Substitutions in a minibinder against prophage PssSM-01

The target was a protein from the Pseudomonas prophage PssSM-01.

Target sequence: MEIDIAITAKLPREQAEALLQTLRADYSAQFNEHWYDDRFRMIPEGLRHGSLLAAFPVMAAQKRLIGALKHSLGEGK

Starting binder sequence: SAEELIKKIEALAEILDKIVYALGDKRLQKELSDILIEFFDIADDIEAAGNSELYYEKLVPVYEKLLNVAKQAAQ

This is the structural model for those sequences.
Amino acid sequence: MEIDIAITAKLPREQAEALLQTLRADYSAQFNEHWYDDRFRMIPEGLRHGSLLAAFPVMAAQKRLIGALKHSLGEGK
Amino acid sequence: SAEELIKKIEALAEILDKIVYALGDKRLQKELSDILIEFFDIADDIEAAGNSELYYEKLVPVYEKLLNVAKQAAQ
């Protein structure tokens, strides 16, 4: 049985914005590194993103944190 | 409509994915994957909001960037 880990932290706005920027940059680098790999490139794009996140748990975690930071900062990108 | 635009984006992106890979142009590959990251980020916002029409203005630049990639790939 998998149990989700709840994480709660209060960050000054400047720290939250800096973290979001860093997470986006690292996520983008990982996405660009793997998107055209032989492992993924034949998967239709609608399914490939999910397959990428399943293969790299850190990317999946980063995507969730990016979403949470966007919401808390009031940014709908 | 935003749903019609999303379908156009998805269709064009699938075609370009194959073309850009076949060309072997690493710069265009990165340009395309960066556009896809932007699109998937908007798609997450749409799902959270439950209303794609709220994001029409953000989707237009995505489609325009894809058309530009298509233009570059054809040169």
């Amino acid at each position: 049985m998998e149990i989700d880990i709840a994480i709660t932290a209060k960050l000054p706005r400047e720290q939250a914005e800096a973290l979001l920027q860093t997470l986006r940059a690292d996520y983008s680098a990982q996405f660009n590194e793997h998107w055209y790999d032989d492992r993924f490139r034949m998967i239709p794009e609608g399914l490939r993103h999910g397959s990428l996140l399943a293969a790299f748990p850190v990317m999946a975690a980063q995507k969730r944190l990016i979403g949470a930071l966007k919401h808390s900062l009031g940014e709908g990108k | 409509s935003a749903e019609e635009l999303i379908k156009k984006i998805e269709a064009l992106a699938e075609i370009l994915d194959k073309i850009v890979y076949a060309l072997g142009d690493k710069r265009l590959q990165k340009e395309l994957s960066d556009i896809l990251i932007e699109f998937f980020d908007i798609a997450d916002d749409i799902e959270a909001a439950g209303n794609s029409e709220l994001y029409y203005e953000k989707l237009v630049p995505v489609y325009e960037k894809l058309l530009n990639v298509a233009k570059q790939a054809a040169q």

All structures and binding outcomes described here were predicted by computer, and none was measured in an experiment.

Round 1. The substitutions E14R in helix 1 and I37Y in helix 2 weakened predicted binding, so the starting design stayed as the reference. The binder's E14 had lain against target P44 and E45 and hydrogen-bonded to the E45 backbone, whereas R14 only grazed E45. Binder Y37 kept the isoleucine's contacts with target S28 and F31 and added Y27. Neither change could be blamed alone.

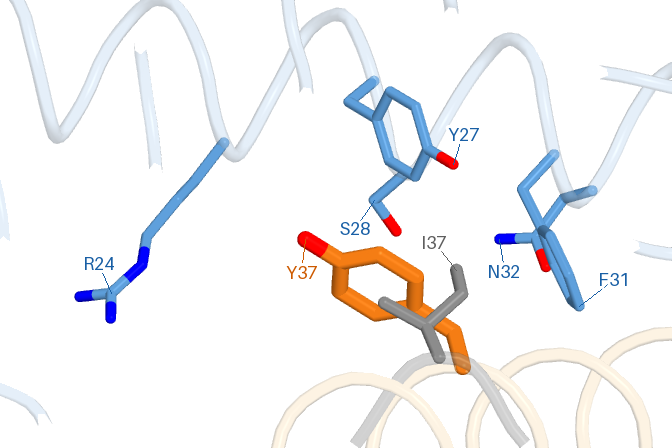
I37Y beside target Y27, S28 and F31, with the old side chain in gray, the new one in orange and target residues in blue. Only one of the repeated predictions is pictured each time, with dashes for its possible hydrogen bonds; the text follows the consensus of the predictions, so the two can differ.

Round 2. Pairing E14S with S33K in helix 2 strengthened predicted binding, and this variant became the reference. Serine gave up most of the contact at position 14 but removed a negative charge next to target E45. Binder S33 had touched target F31 and hydrogen-bonded to N32, while the longer lysine lay along F31, N32, W35 and Y36 and bonded to the N32 backbone. Less repulsion and broader packing may both have contributed.

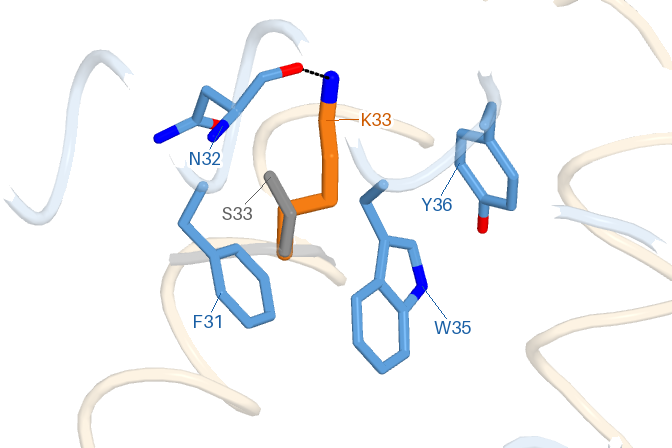
S33K with target F31, N32, W35 and Y36.

Round 3. K58D, in helix 3, was predicted to be helpful and was carried forward. The lysine had made no lasting contact with the target. Aspartate formed a salt bridge with target K77, and binder Y55 gained a hydrogen bond to that residue's backbone. Reversing the charge probably gave the target's C-terminal lysine a place to settle.

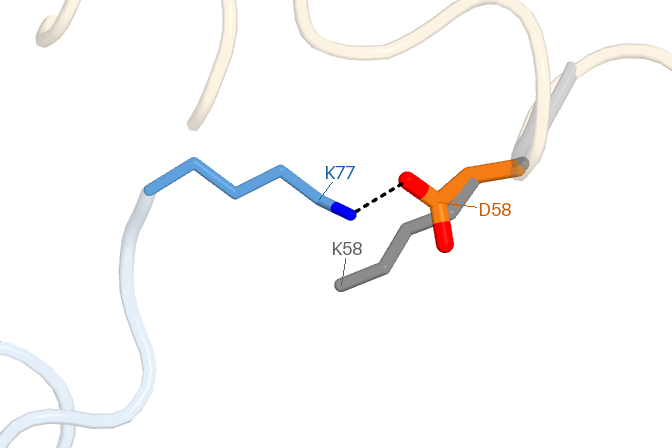
K58D with target K77.

Round 4. With D17N in helix 1, predicted binding was far weaker than for the reference. Asparagine still hydrogen-bonded to target W35 and Y36 and rested against E45, but the salt bridge to target R48 disappeared, along with a backbone hydrogen bond to Y36. Because the two side chains are so similar in size, the missing charge was the likeliest cause.

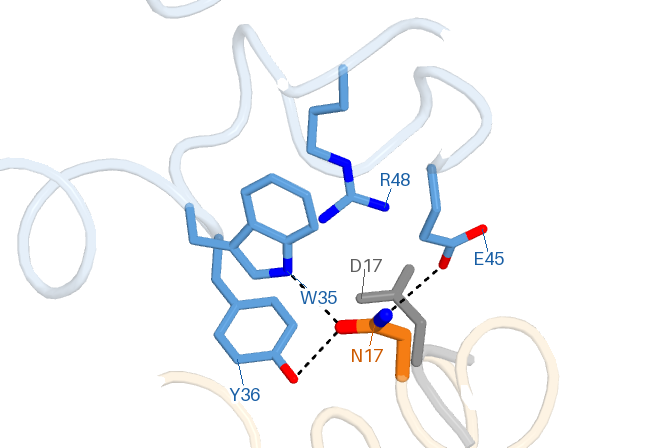
D17N among target W35, Y36, E45 and R48.

Round 5. K33T left predicted binding about the same, and the reference kept its lysine. Threonine no longer reached target Y36, but it still touched F31, N32 and W35 and hydrogen-bonded to N32. Polar contacts shifted elsewhere, including loss of the salt bridge from binder D41 to target R24. A positive charge at position 33 appeared to be dispensable.

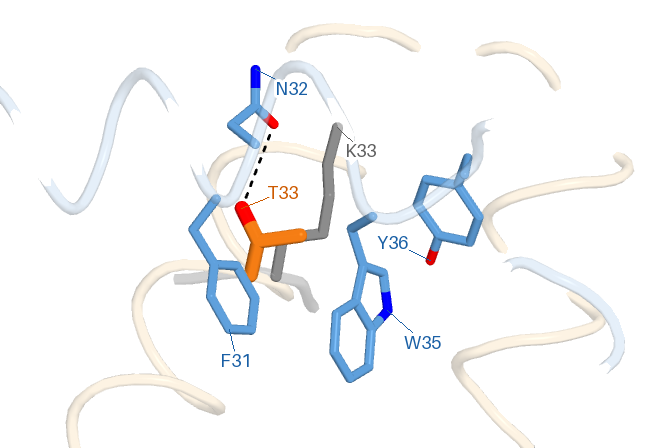
K33T beside target F31, N32, W35 and Y36.

Round 6. Combining D17Y with Q29W in helix 2 had a large negative predicted effect. In the reference, binder D17 had bonded to target W35, Y36 and R48, and binder Q29 had leaned on Y36. The variant could not be placed reliably on the target, so its contacts were unknown. Losing the charge at position 17 was a plausible cause, given round 4, though the added bulk at either site may also have mattered.

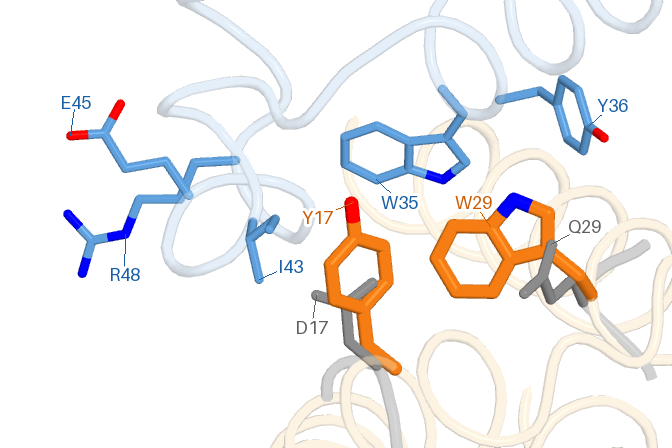
D17Y and Q29W with target W35, Y36, E45 and R48.

Round 7. L36A and D44W, both in helix 2, made predicted binding much weaker. Binder L36 had sat against the rings of target F31 and W35, and binder D44 had formed a salt bridge with target K63. Modelling gave no trustworthy arrangement for the new complex. The pair removed both a hydrophobic side chain and a charge, and this round could not separate their costs.

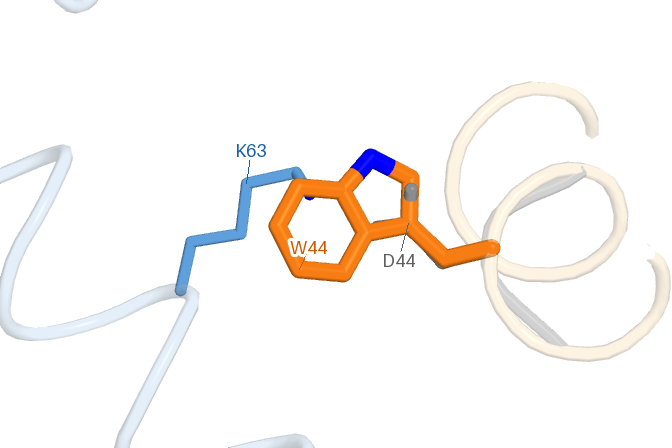
D44W near target K63, with the variant laid onto the earlier design's pose.

Round 8. D41Y, in helix 2, was predicted to be harmful. The aspartate had formed salt bridges with target R24 and K70, and tyrosine exchanged these for packing against target Y27 and I66. Next to those positive side chains, an acid seemed to be worth more than extra nonpolar contact.

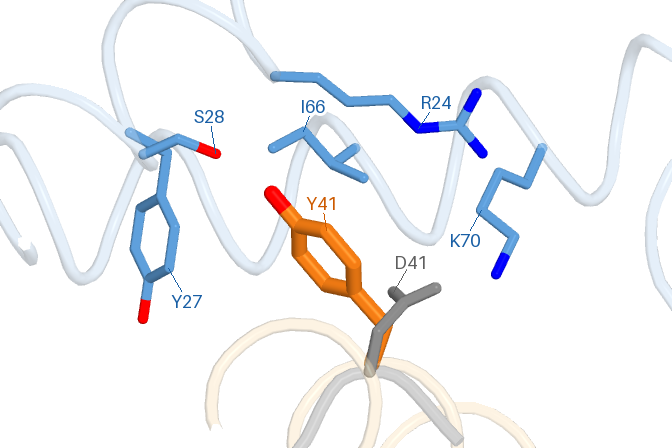
D41Y among target R24, Y27, I66 and K70.

Round 9. One helical turn along, D45Y weakened predicted binding. Tyrosine lay against target K70, E75 and G76 and hydrogen-bonded to the E75 backbone. However, the aspartate's salt bridge to K70 was gone, as was the one between binder D41 and target R24. Here too, a wider footprint apparently failed to make up for lost charge pairing.

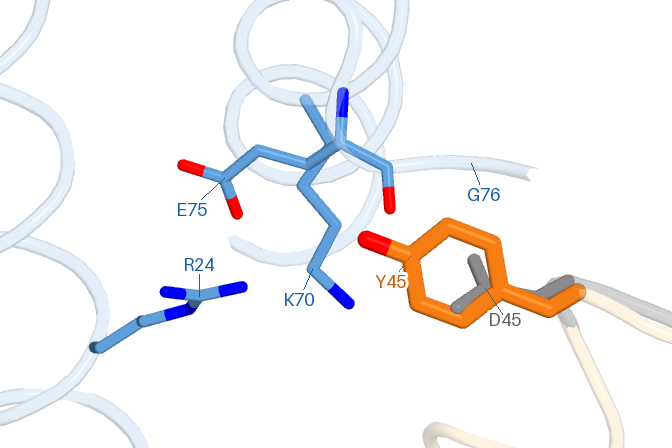
D45Y with target R24, K70, E75 and G76.

Round 10. K33S, a return to the starting residue, had a negative predicted effect. Serine touched only target F31, giving up the lysine's contacts with N32, W35 and Y36. Binder D17 also lost its backbone bond to target Y36, and binder D41 its bridge to R24. This supported a role for K33 in the gain of round 2, perhaps through the packing on target N32 and W35 that threonine had also managed.

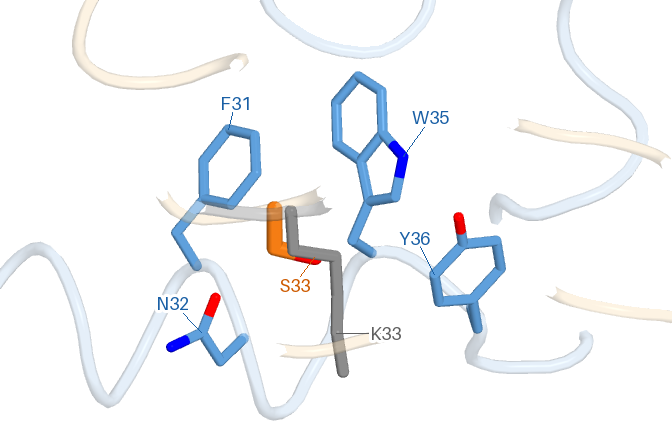
K33S beside target F31, N32, W35 and Y36.

Round 11. L32I, in helix 2, was predicted to be harmless but was not adopted. Leucine and isoleucine each only brushed target Y36. Nearby, binder S14 gained a hydrogen bond to target E45, while binder D17 lost its backbone bond to Y36. A swap between similar hydrophobic residues at the fringe of the interface probably had little to disturb.

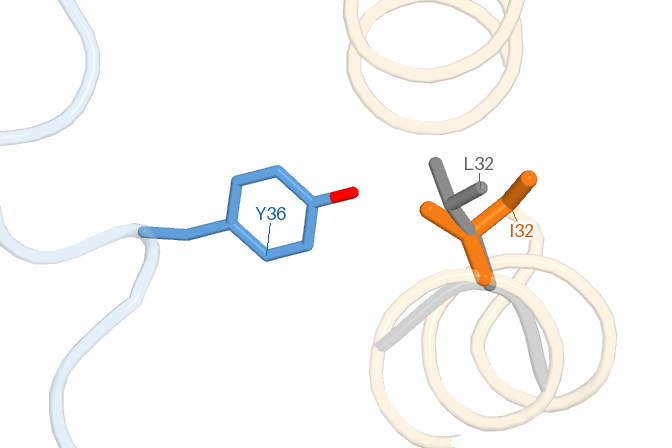
L32I with target Y36.

Round 12. Predicted binding was weaker with K33R. Arginine covered the same target residues as lysine, F31, N32, W35 and Y36, and hydrogen-bonded to N32, though no longer to its backbone. Binder D34 lost its bond to target N32, and binder D17 its backbone bond to Y36. Each of those losses was tolerated in another variant, so the contacts did not clearly explain the result. Charge and reach alone were evidently not enough.

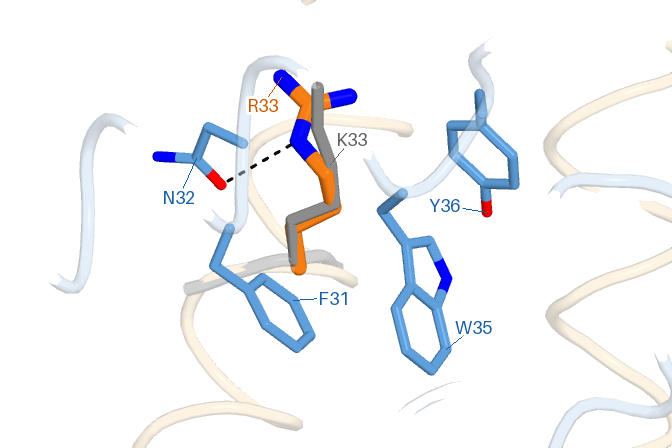
K33R against target F31, N32, W35 and Y36.

Round 13. L36A on its own was predicted to be very harmful. Alanine still touched target F31 but fell short of W35, and binder D17 stopped resting against target E45. The leucine probably filled a hydrophobic space beside the aromatic rings that a methyl group could not. This substitution could have accounted for the drop in round 7, which left the effect of D44W unresolved.

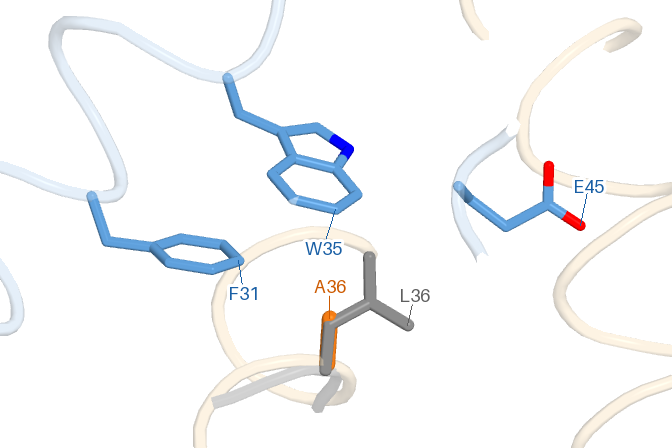
L36A with target F31, W35 and E45.

Round 14. The predicted effect of Y55W, in helix 3, was roughly neutral, and the reference was unchanged. Tryptophan lay against target K77 as tyrosine had, but without the hydrogen bond to its backbone. That bond seemed to matter little while an aromatic ring stayed beside the lysine.

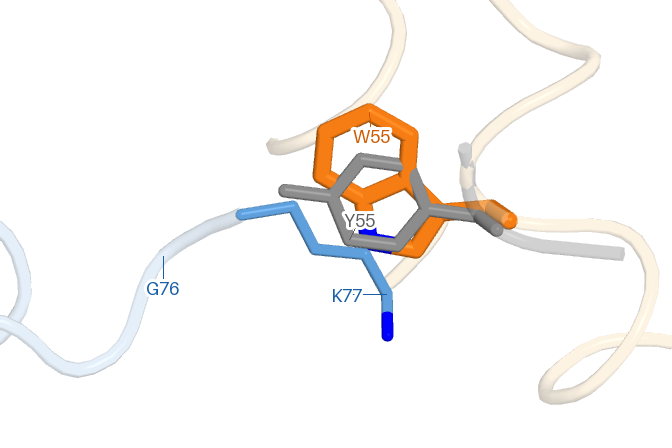
Y55W beside target G76 and K77.

Round 15. Together, S14Y and Q29V made predicted binding far weaker. Binder Y14 only skimmed target P44 and E45, little more than serine had done, and V29 kept the glutamine's contact with target Y36. Elsewhere, binder Y21 lost its hydrogen bond to target R41. These modest changes did not explain so large a drop or show which substitution caused it.

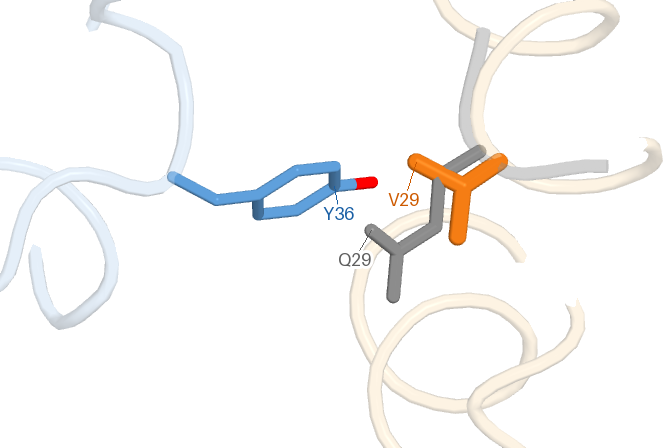
Q29V with target Y36.

Round 16. V20Y in helix 1, combined with Y55Q, had a strongly negative predicted effect. Binder V20 had been in marginal contact with target Y36, and the larger tyrosine found no stable partner on the target. Binder Q55 hardly reached target K77, losing the ring's packing and hydrogen bond. Either the missing ring or crowding around position 20 could have been responsible.

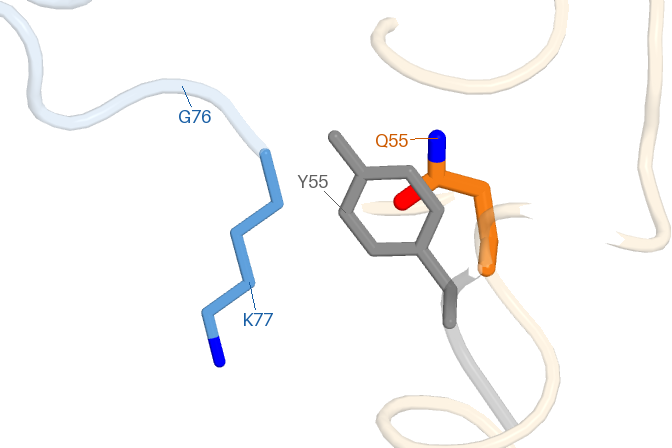
Y55Q near target G76 and K77.

Round 17. F40Y, in helix 2, strengthened predicted binding and became part of the reference. The ring kept its place against target F31, W35 and H49, and the added hydroxyl hydrogen-bonded to target E45. Binder K30 also came into contact with target N32, although binder D34 lost its bond there and D17 its backbone bond to target Y36. The gain most likely came from adding a polar contact while preserving the aromatic packing.

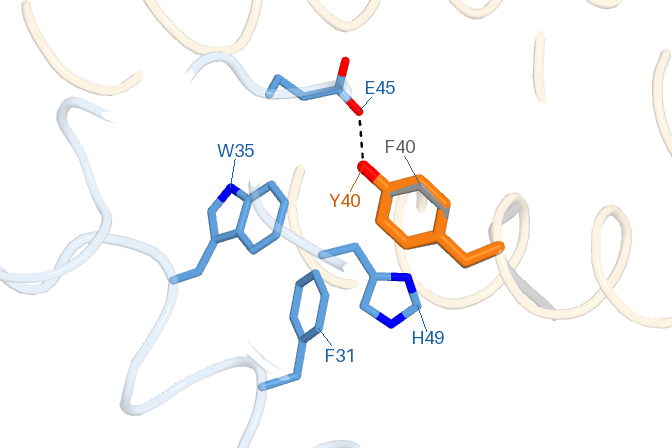
F40Y among target F31, W35, E45 and H49.

Round 18. D58E made no appreciable difference to predicted binding, so the aspartate stayed. Glutamate formed the same salt bridge with target K77. The flexible lysine could probably meet an acid of either length.

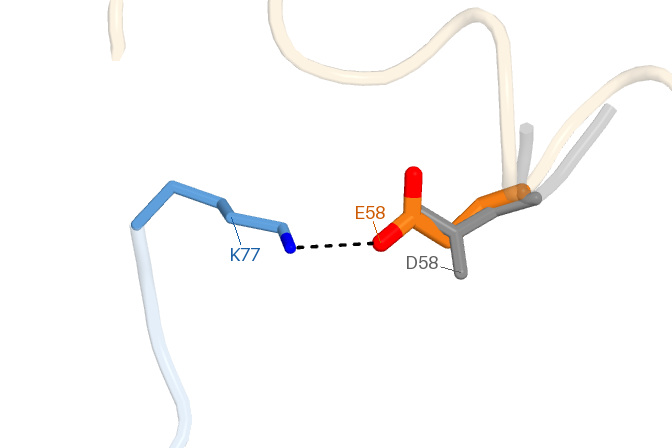
D58E with target K77.

Round 19. With A13H in helix 1, predicted binding was much weaker. Alanine had scarcely met target E45, whereas histidine pressed against it and formed a hydrogen bond. Yet binder D17 lost its packing on target E45, binder Y40 on target W35, and binder K30 on target N32. The larger side chain may have made its own contact by displacing more valuable ones.

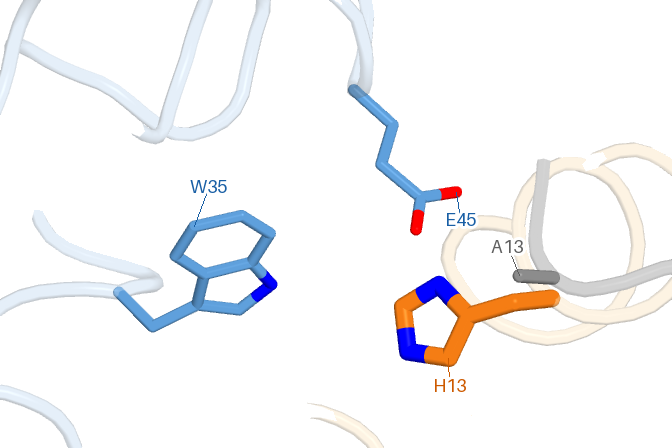
A13H beside target W35 and E45.

The best design overall was the reference from round 17, which carried E14S, S33K, F40Y and K58D. Its predicted binding was far stronger than that of the starting design, and its interface was modelled with confidence.

Final binder sequence: SAEELIKKIEALASILDKIVYALGDKRLQKELKDILIEFYDIADDIEAAGNSELYYEDLVPVYEKLLNVAKQAAQ

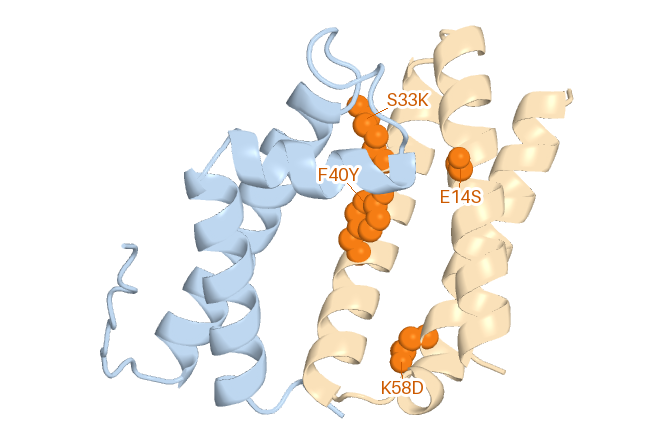
The whole final complex, with the target in pale blue, the binder in pale orange and the side chains that differ from the start as orange spheres.

Against this target, the predictions favored close packing on the aromatic patch of target F31, W35 and Y36, supported by complementary charges. The clearest anchors were binder D17, whose acid paired with target R48, and binder L36, whose hydrophobic bulk reached target W35. Tyrosine was preferred to phenylalanine at binder position 40, where it could also bond to target E45. At position 33, lysine or threonine fared better than serine or arginine.

Beyond that patch, the predictions favored acids at binder positions 41 and 45, facing the positive surface around target R24 and K70. Target K77 was well served by either acid at position 58 and by tyrosine or tryptophan at 55. The changes to avoid were neutralizing binder D17, shrinking L36, trading the salt bridges of D41 or D45 for tyrosine packing, and replacing the small A13 with bulky histidine.